Tuning a minibinder against a DUF503 domain-containing protein

The binder covers a patch of beta sheet on a DUF503 domain-containing protein from a Latescibacteria bacterium, along with the neighbouring loops and one side of a helix. The middle of this surface is largely nonpolar, and charged side chains line its rim. All structures here are computed, and the effect of each edit is inferred from a prediction of the complex, not measured.

Target sequence: MIVASLRVEILLPGCASLKQKRFVLASLKARLRNRFNVSVCENDFQDKWQRSELAVAAAATDMRGARTVSDQVLEFLEREPRIVLCGHERNFY

Starting binder, 93 residues: QEKLSPEIRKVLHEFIDEAEEQIEINKDNPKAVRFARKIIEIAKFLLKDGDSDDVGAFIDAVFYLAEKLMKEIPPDDAGVLKKLKKKLKKLVQ

A model of the two together, with the target as the first chain:
Amino acid sequence: MIVASLRVEILLPGCASLKQKRFVLASLKARLRNRFNVSVCENDFQDKWQRSELAVAAAATDMRGARTVSDQVLEFLEREPRIVLCGHERNFY
Amino acid sequence: QEKLSPEIRKVLHEFIDEAEEQIEINKDNPKAVRFARKIIEIAKFLLKDGDSDDVGAFIDAVFYLAEKLMKEIPPDDAGVLKKLKKKLKKLVQ
Repeated sequence: MIVASLRVEILLPGCASLKQKRFVLASLKARLRNRFNVSVCENDFQDKWQRSELAVAAAATDMRGARTVSDQVLEFLEREPRIVLCGHERNFY
Repeated sequence: QEKLSPEIRKVLHEFIDEAEEQIEINKDNPKAVRFARKIIEIAKFLLKDGDSDDVGAFIDAVFYLAEKLMKEIPPDDAGVLKKLKKKLKKLVQ
């Protein structure tokens, strides 16, 4: 068993309120959980309108599966028009 | 205090111009187009609202996105982005 861990840095430049940020993040977290069977939470910058750090974790059978799911998560976030993915840290355990 | 010097603002305009050129050159590569469009979005945000207390994070996003875009285009076409990234890095030290 391998666990893929992602810490992703995102910006929300179009966001004008903390309420709007929470709506966008709730939508993203739900879509991530449903599409990739991952655990996800907001790890930092809860008090910032235009910035967040998300933590994502996925269990896989082997390293190939862990790389595949984490790559898919990154690509999903890269495609999201409401955010700008601007950094990530990936670890395998 | 204004965080964006006239020199930084000039480099951000150069990033926008180069990203627009890369969109046209690489219009058949959706990832390159997405990264280039996000560079433009972040650089325009910085030029309009560059006195935010998160300005450092937005500048770091330009570095991250420039690196991603360079990986998606032919190495021979990445020279201007590489120079702009180095110039911006020197100016924000």

The binder meets the target with its second and third helices and the loop between them. From helix 2, K38 hydrogen bonds to the target backbone at E78, E80 and I83, while E41, I42 and F45 rest on the target's P13, V84 and Q50, respectively. The loop's D53 and D54 face the target's K48 and R51. Helix 3 lays F58 on the target's L11 and P13, and A61, Y64 and L65 along the target strand from V84 to H88. Each trial edits the parent sequence, the best binder so far, and is compared with it.

Trial 1, Y64->G in helix 3, is predicted to weaken binding. The tyrosine lies across the target's L85, C86 and G87 and hydrogen bonds to H88. Glycine keeps none of this, and the binder's A61 also leaves C86. Uncovering the strand is the likely cost, perhaps compounded by glycine's poor fit in a helix.

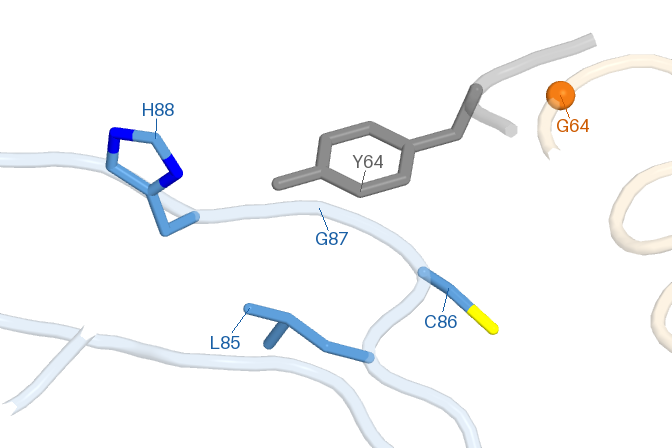
Y64->G beside the target's L85, C86, G87 and H88, with the old side chain in gray, the new one in orange and target residues in blue. The close-ups each come from a single predicted structure, whose polar contacts are dashed; the text counts only contacts that most of the models share.

With E41->D/Y64->F in trial 2, predicted binding is essentially unchanged. The shorter aspartate in helix 2 only grazes the target's P13. Phenylalanine still covers C86 and G87, but gives up L85 and the hydrogen bond to H88. This suggests that the ring matters more than its hydroxyl.

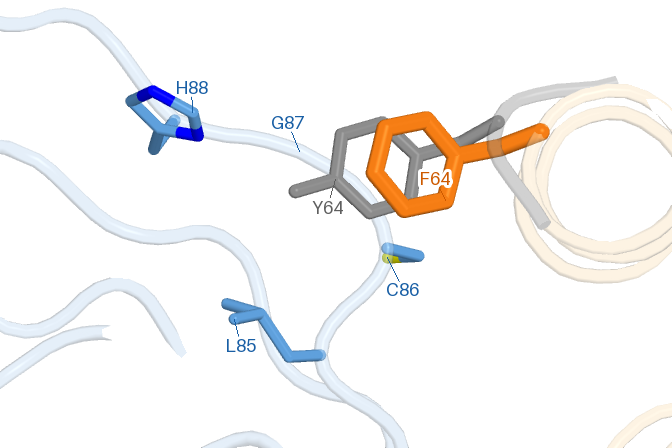
Y64->F with the target's L85, C86, G87 and H88.

In trial 3, D54->Y/Y64->S makes predicted binding much weaker. The model cannot place the binder reliably, so there are no new contacts to read. The pair removes both the ring at 64 and the loop aspartate's salt bridges to the target's K48 and R51, and either loss could contribute.

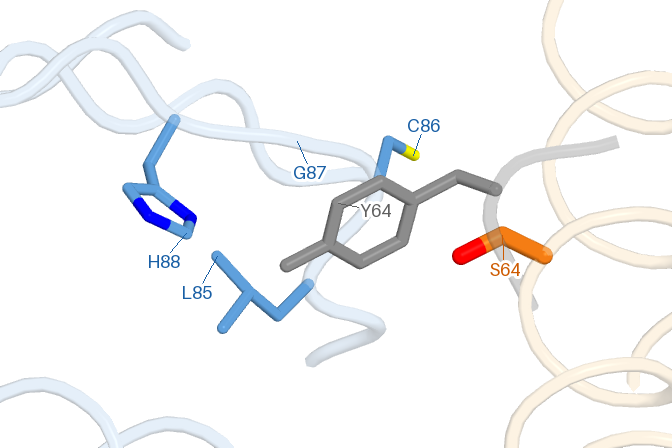
Y64->S against the target strand from L85 to H88.

Trial 4, E41->D/I42->L, is also predicted to weaken binding sharply, again leaving the binder's position uncertain. In the parent sequence these helix 2 residues touch the target's P13 and V84. Since D41 was tolerated in trial 2, I suspect that leucine's different branching fits poorly at 42, but that edit is not tested alone.

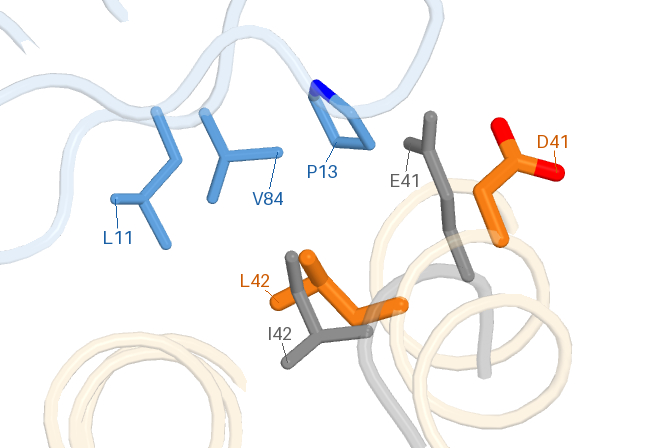
E41->D/I42->L near the target's L11, P13 and V84.

A61->G, in trial 5, leaves predicted binding about where it was. The alanine methyl in helix 3 sits against the target's C86, whereas glycine only brushes L11 and C86. The methyl apparently contributes little.

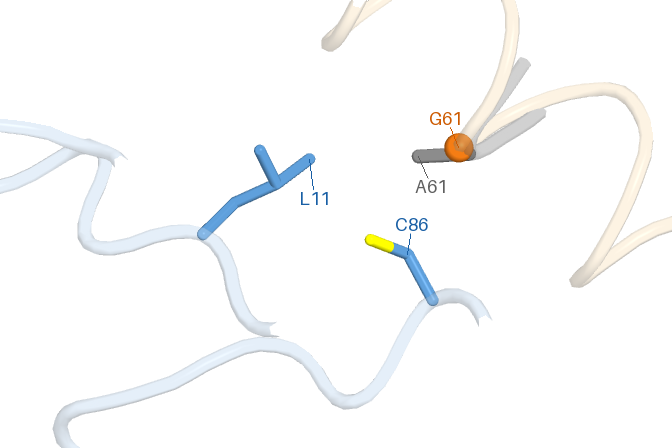
A61->G with the target's L11 and C86.

Trial 6, F45->W in helix 2, makes no appreciable difference to predicted binding. The larger ring keeps its contact with the target's Q50 and extends to L11 and P13. Meanwhile the binder's R34 and F35 lose their hold on the target's R79 and E78, so gains at one end of the helix may be offset at the other.

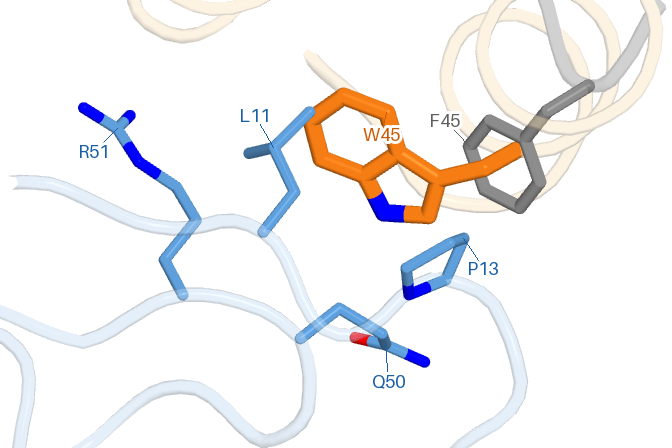
F45->W among the target's L11, P13, Q50 and R51.

Trial 7, D60->R in helix 3, is predicted to strengthen binding. The aspartate has no lasting partner on the target, while arginine reaches E9 and forms a salt bridge. Replacing an acid with a long basic side chain near this glutamate seems to outweigh the proximity of the target's positive R51. The binder's Y64 also gains a hydrogen bond to E78. R60 enters the parent sequence.

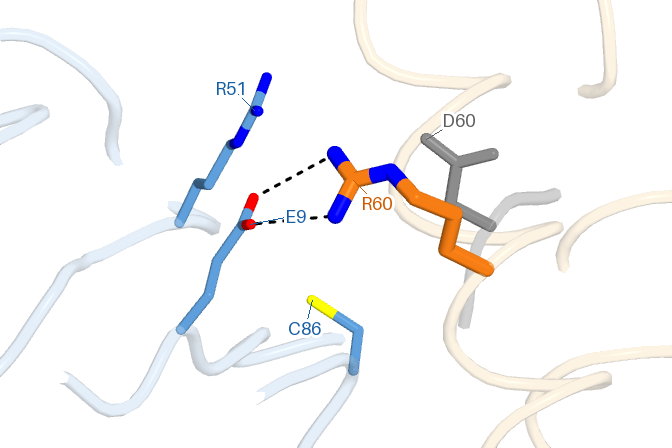
D60->R with the target's E9, R51 and C86.

For R9->M/L65->Q in trial 8, predicted binding is much weaker. Position 9, in helix 1, makes no steady contact with the target as either residue. In helix 3, glutamine keeps leucine's contact with the target's V84 and adds a hydrogen bond to the L85 backbone. However, the binder's K38 loses its backbone bonds to E78 and E80, and R34 leaves R79, which may account for some of the drop.

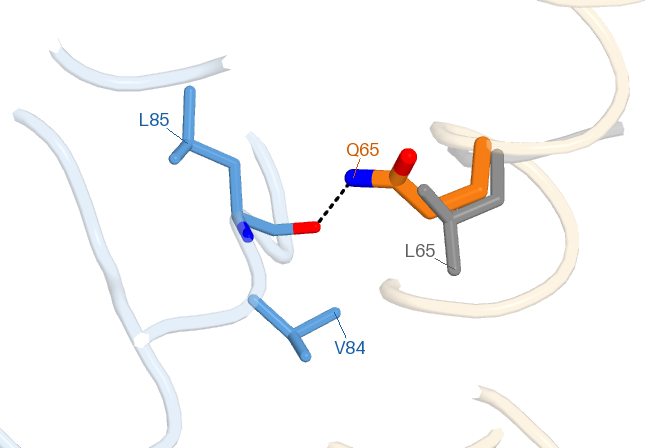
L65->Q beside the target's V84 and L85.

Trial 9, F58->Y/R60->Y in helix 3, gives weaker predicted binding. Y58 retains the target's L11, adds P13 and hydrogen bonds to Q50. Y60 merely skims C86, and the salt bridge to E9 is gone. Losing that charge pair is a plausible cause, although the edits are not separated.

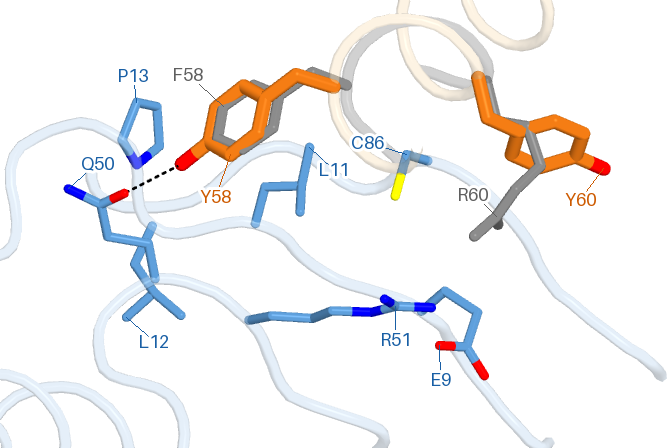
F58->Y/R60->Y with the target's E9, L11, L12, P13, Q50, R51 and C86.

R34->T/Y64->H, trial 10, is predicted to weaken binding. Threonine in helix 2 gives up the arginine's contact with the target's R79, removing both packing and a like-charge encounter. Histidine keeps the hydrogen bond to E78 and packs against E78 and L85, but loses C86, G87 and H88. Reduced coverage at either site could be responsible.

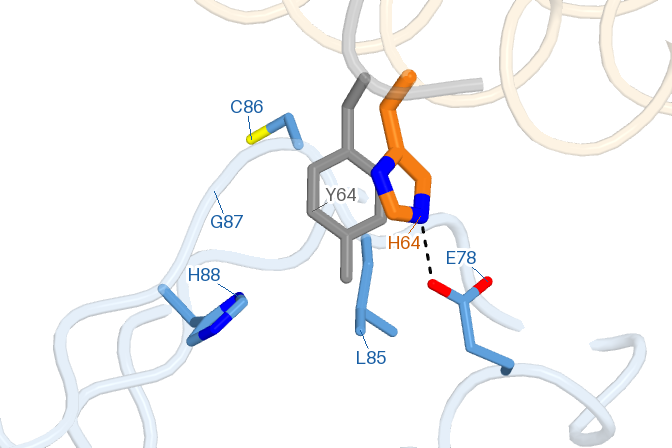
Y64->H with the target's E78, L85, C86, G87 and H88.

In trial 11, F35->H in helix 2 weakens predicted binding. Both rings lie against the target's E78, so the local contact does not explain it. Elsewhere, the binder's D54 loses its salt bridge to K48, I42 leaves P13 and Y64 loses its bond to E78, hinting at a shift in how the binder sits.

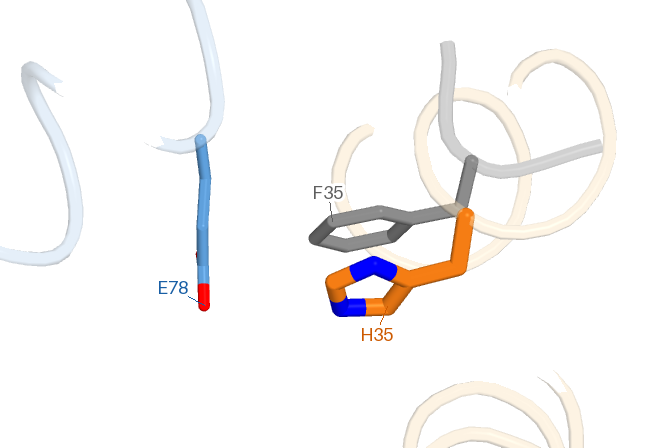
F35->H next to the target's E78.

Trial 12 takes L65->Q alone, and predicted binding is weaker. As in trial 8, glutamine touches the target's V84 and bonds to the L85 backbone, while the binder's K38 and R34 lose the same contacts. The new hydrogen bond apparently fails to pay for them. The drop is smaller than in trial 8, suggesting that R9->M added an indirect cost there.

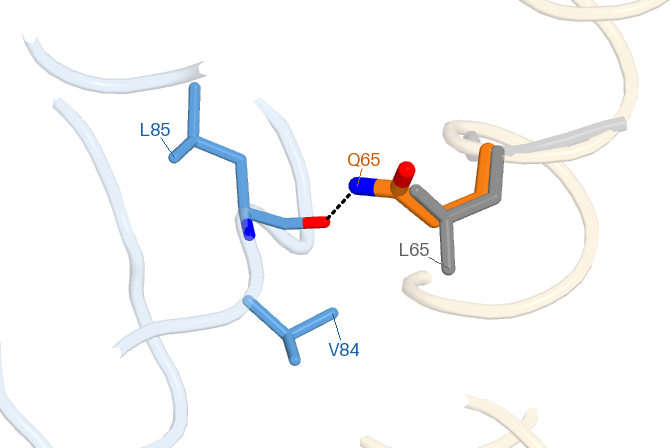
L65->Q with the target's V84 and L85.

Trial 13 combines F35->H/L65->Q and is predicted to strengthen binding, although each edit alone had the opposite effect. H35 stays on the target's E78, and Q65 again touches V84 and bonds to the L85 backbone. This time K38 keeps its hold on the target backbone, and Y64 packs against H88 while losing its bond to E78. Perhaps the polar pair lets Q65 settle without disturbing helix 2. Both edits are carried forward.

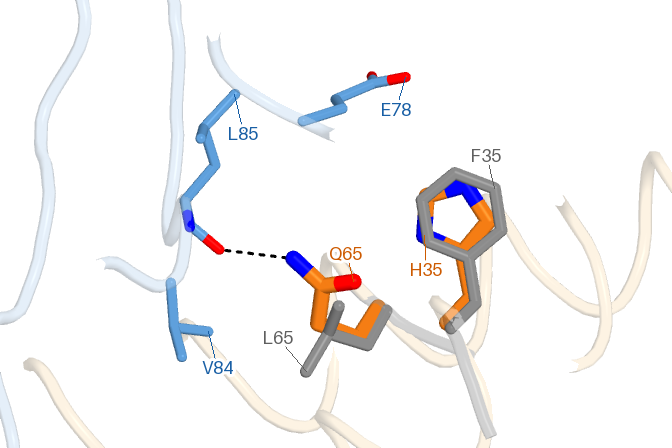
F35->H/L65->Q with the target's E78, V84 and L85.

With E41->T/I42->A in trial 14, predicted binding is stronger. Threonine keeps the glutamate's contact with the target's P13 and also reaches V84, while alanine gives up the isoleucine's contacts with both. The binder's F45 and F58 now meet P13, and A57 meets L11. Smaller side chains on helix 2 may let its neighbours close over this nonpolar patch, though neither edit can be credited alone. Both join the parent sequence.

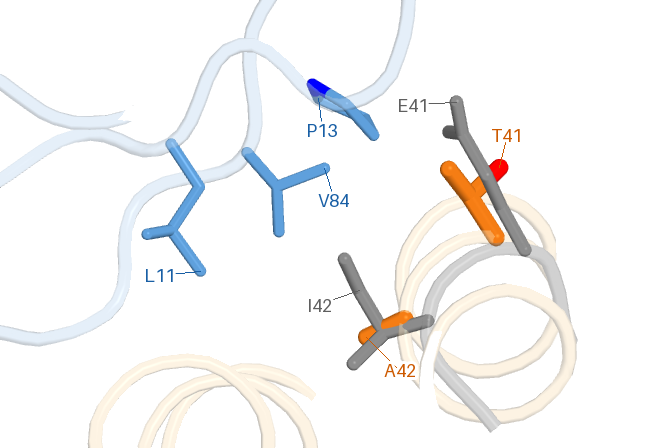
E41->T/I42->A by the target's L11, P13 and V84.

Trial 15, Q65->W/K68->D in helix 3, is predicted to weaken binding greatly. Tryptophan packs against the target's E78, V84 and L85 and keeps the L85 backbone bond, but lacks the hydrogen bond that Q65 makes to E78 in the current parent sequence. Aspartate puts a negative charge near E78, where lysine made only a glancing contact. The binder's H35 loses E78 and K38 loses V84, so crowding and repulsion may both contribute.

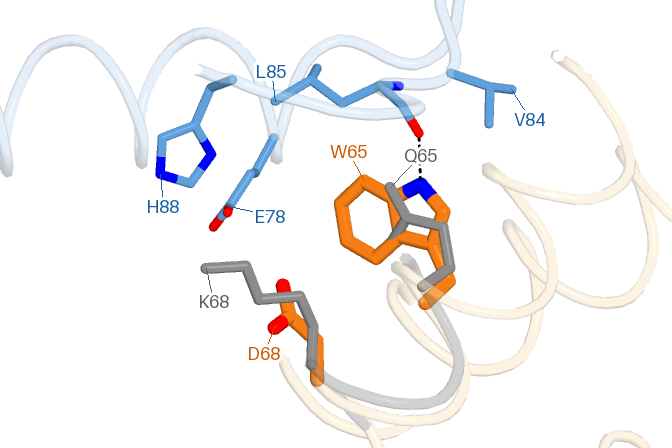
Q65->W/K68->D with the target's E78, V84, L85 and H88.

A61->L in trial 16 leaves predicted binding far weaker, with no dependable placement of the binder. Alanine sits directly against the target's C86. Given that glycine was tolerated, the simplest reading is that there is too little room here for leucine.

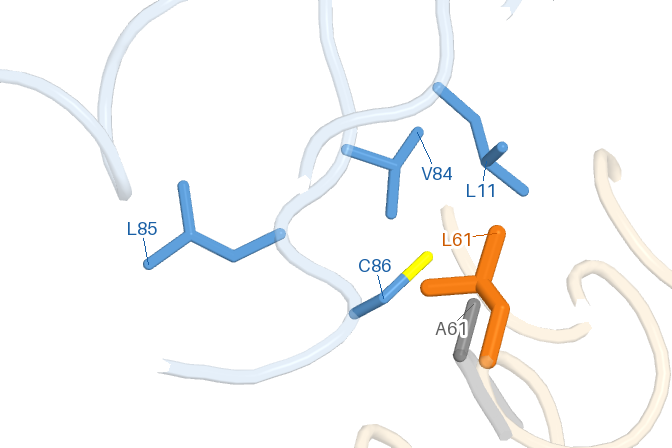
A61->L among the target's L11, V84, L85 and C86.

In trial 17, F58->R/Y64->H has little effect on predicted binding. Arginine still lies on the target's L11, presumably through its aliphatic stem, but loses P13. Histidine trades H88 for a hydrogen bond to E78 and keeps L85, C86 and G87. It covers more of the strand than in trial 10, which may be why it is tolerated here.

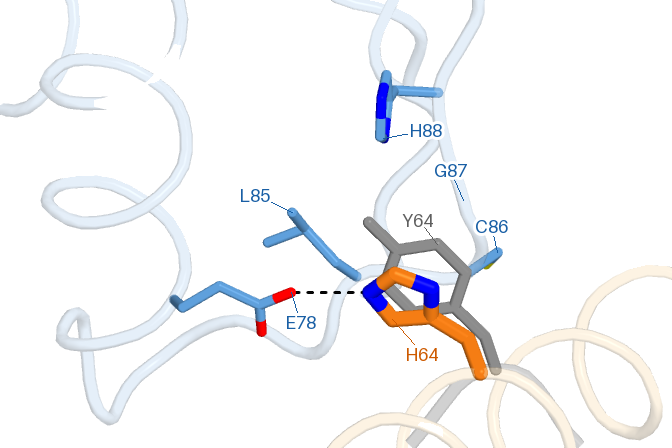
Y64->H alongside the target's E78, L85, C86, G87 and H88.

Trial 18, K38->Q in helix 2, is predicted to weaken binding. Glutamine retains the target's V84 and the backbone bond to I83 but loses the bond to E80, and the binder's Q65 loses E78 and V84. Lysine's long, positively charged side chain probably suits the backbone carbonyls at the end of the target helix better than a neutral amide does.

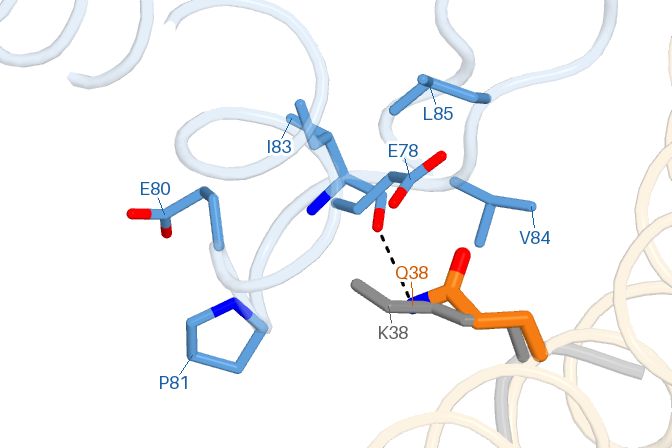
K38->Q with the target's E78, E80, P81, I83, V84 and L85.

The best design is the one from trial 14, carrying F35->H/E41->T/I42->A/D60->R/L65->Q. Its interface is modelled with confidence, and its predicted binding is much stronger than that of the starting binder.

Final binder: QEKLSPEIRKVLHEFIDEAEEQIEINKDNPKAVRHARKIITAAKFLLKDGDSDDVGAFIRAVFYQAEKLMKEIPPDDAGVLKKLKKKLKKLVQ

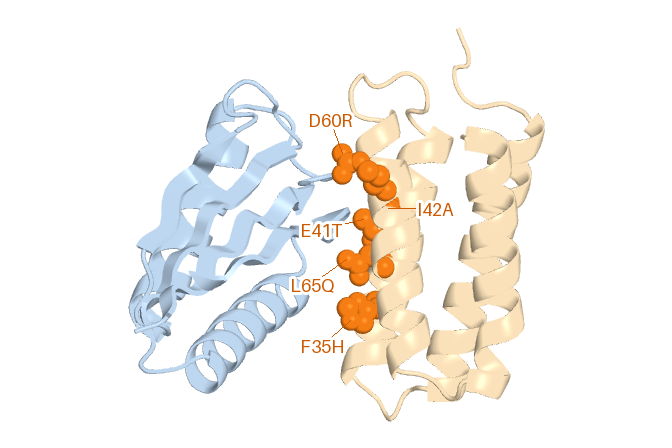
The whole final complex, with the target in pale blue, the binder in pale orange and side chains that differ from the start as orange spheres.

Against this target, the predictions favor a close fit over the nonpolar centre and matched polar groups around it. The binder does best with a ring at 64 spanning the target's L85 to G87, a very small residue at 61 over C86, and the compact T41/A42 pair, with F45 and F58 helping to cover L11 and P13. At the rim, the predictions favor lysine at 38 for the target backbone at E80 and I83, arginine at 60 for E9, and H35 together with Q65 around E78 and L85. The best design also keeps its loop aspartates, D53 and D54, opposite K48 and R51. Avoid bulk at 61, stripping the ring from 64, and introducing H35 or Q65 without the other. Leucine at 42, tyrosine at 54, tryptophan at 65 and an acid at 68 also look risky, though each was tried only alongside another edit.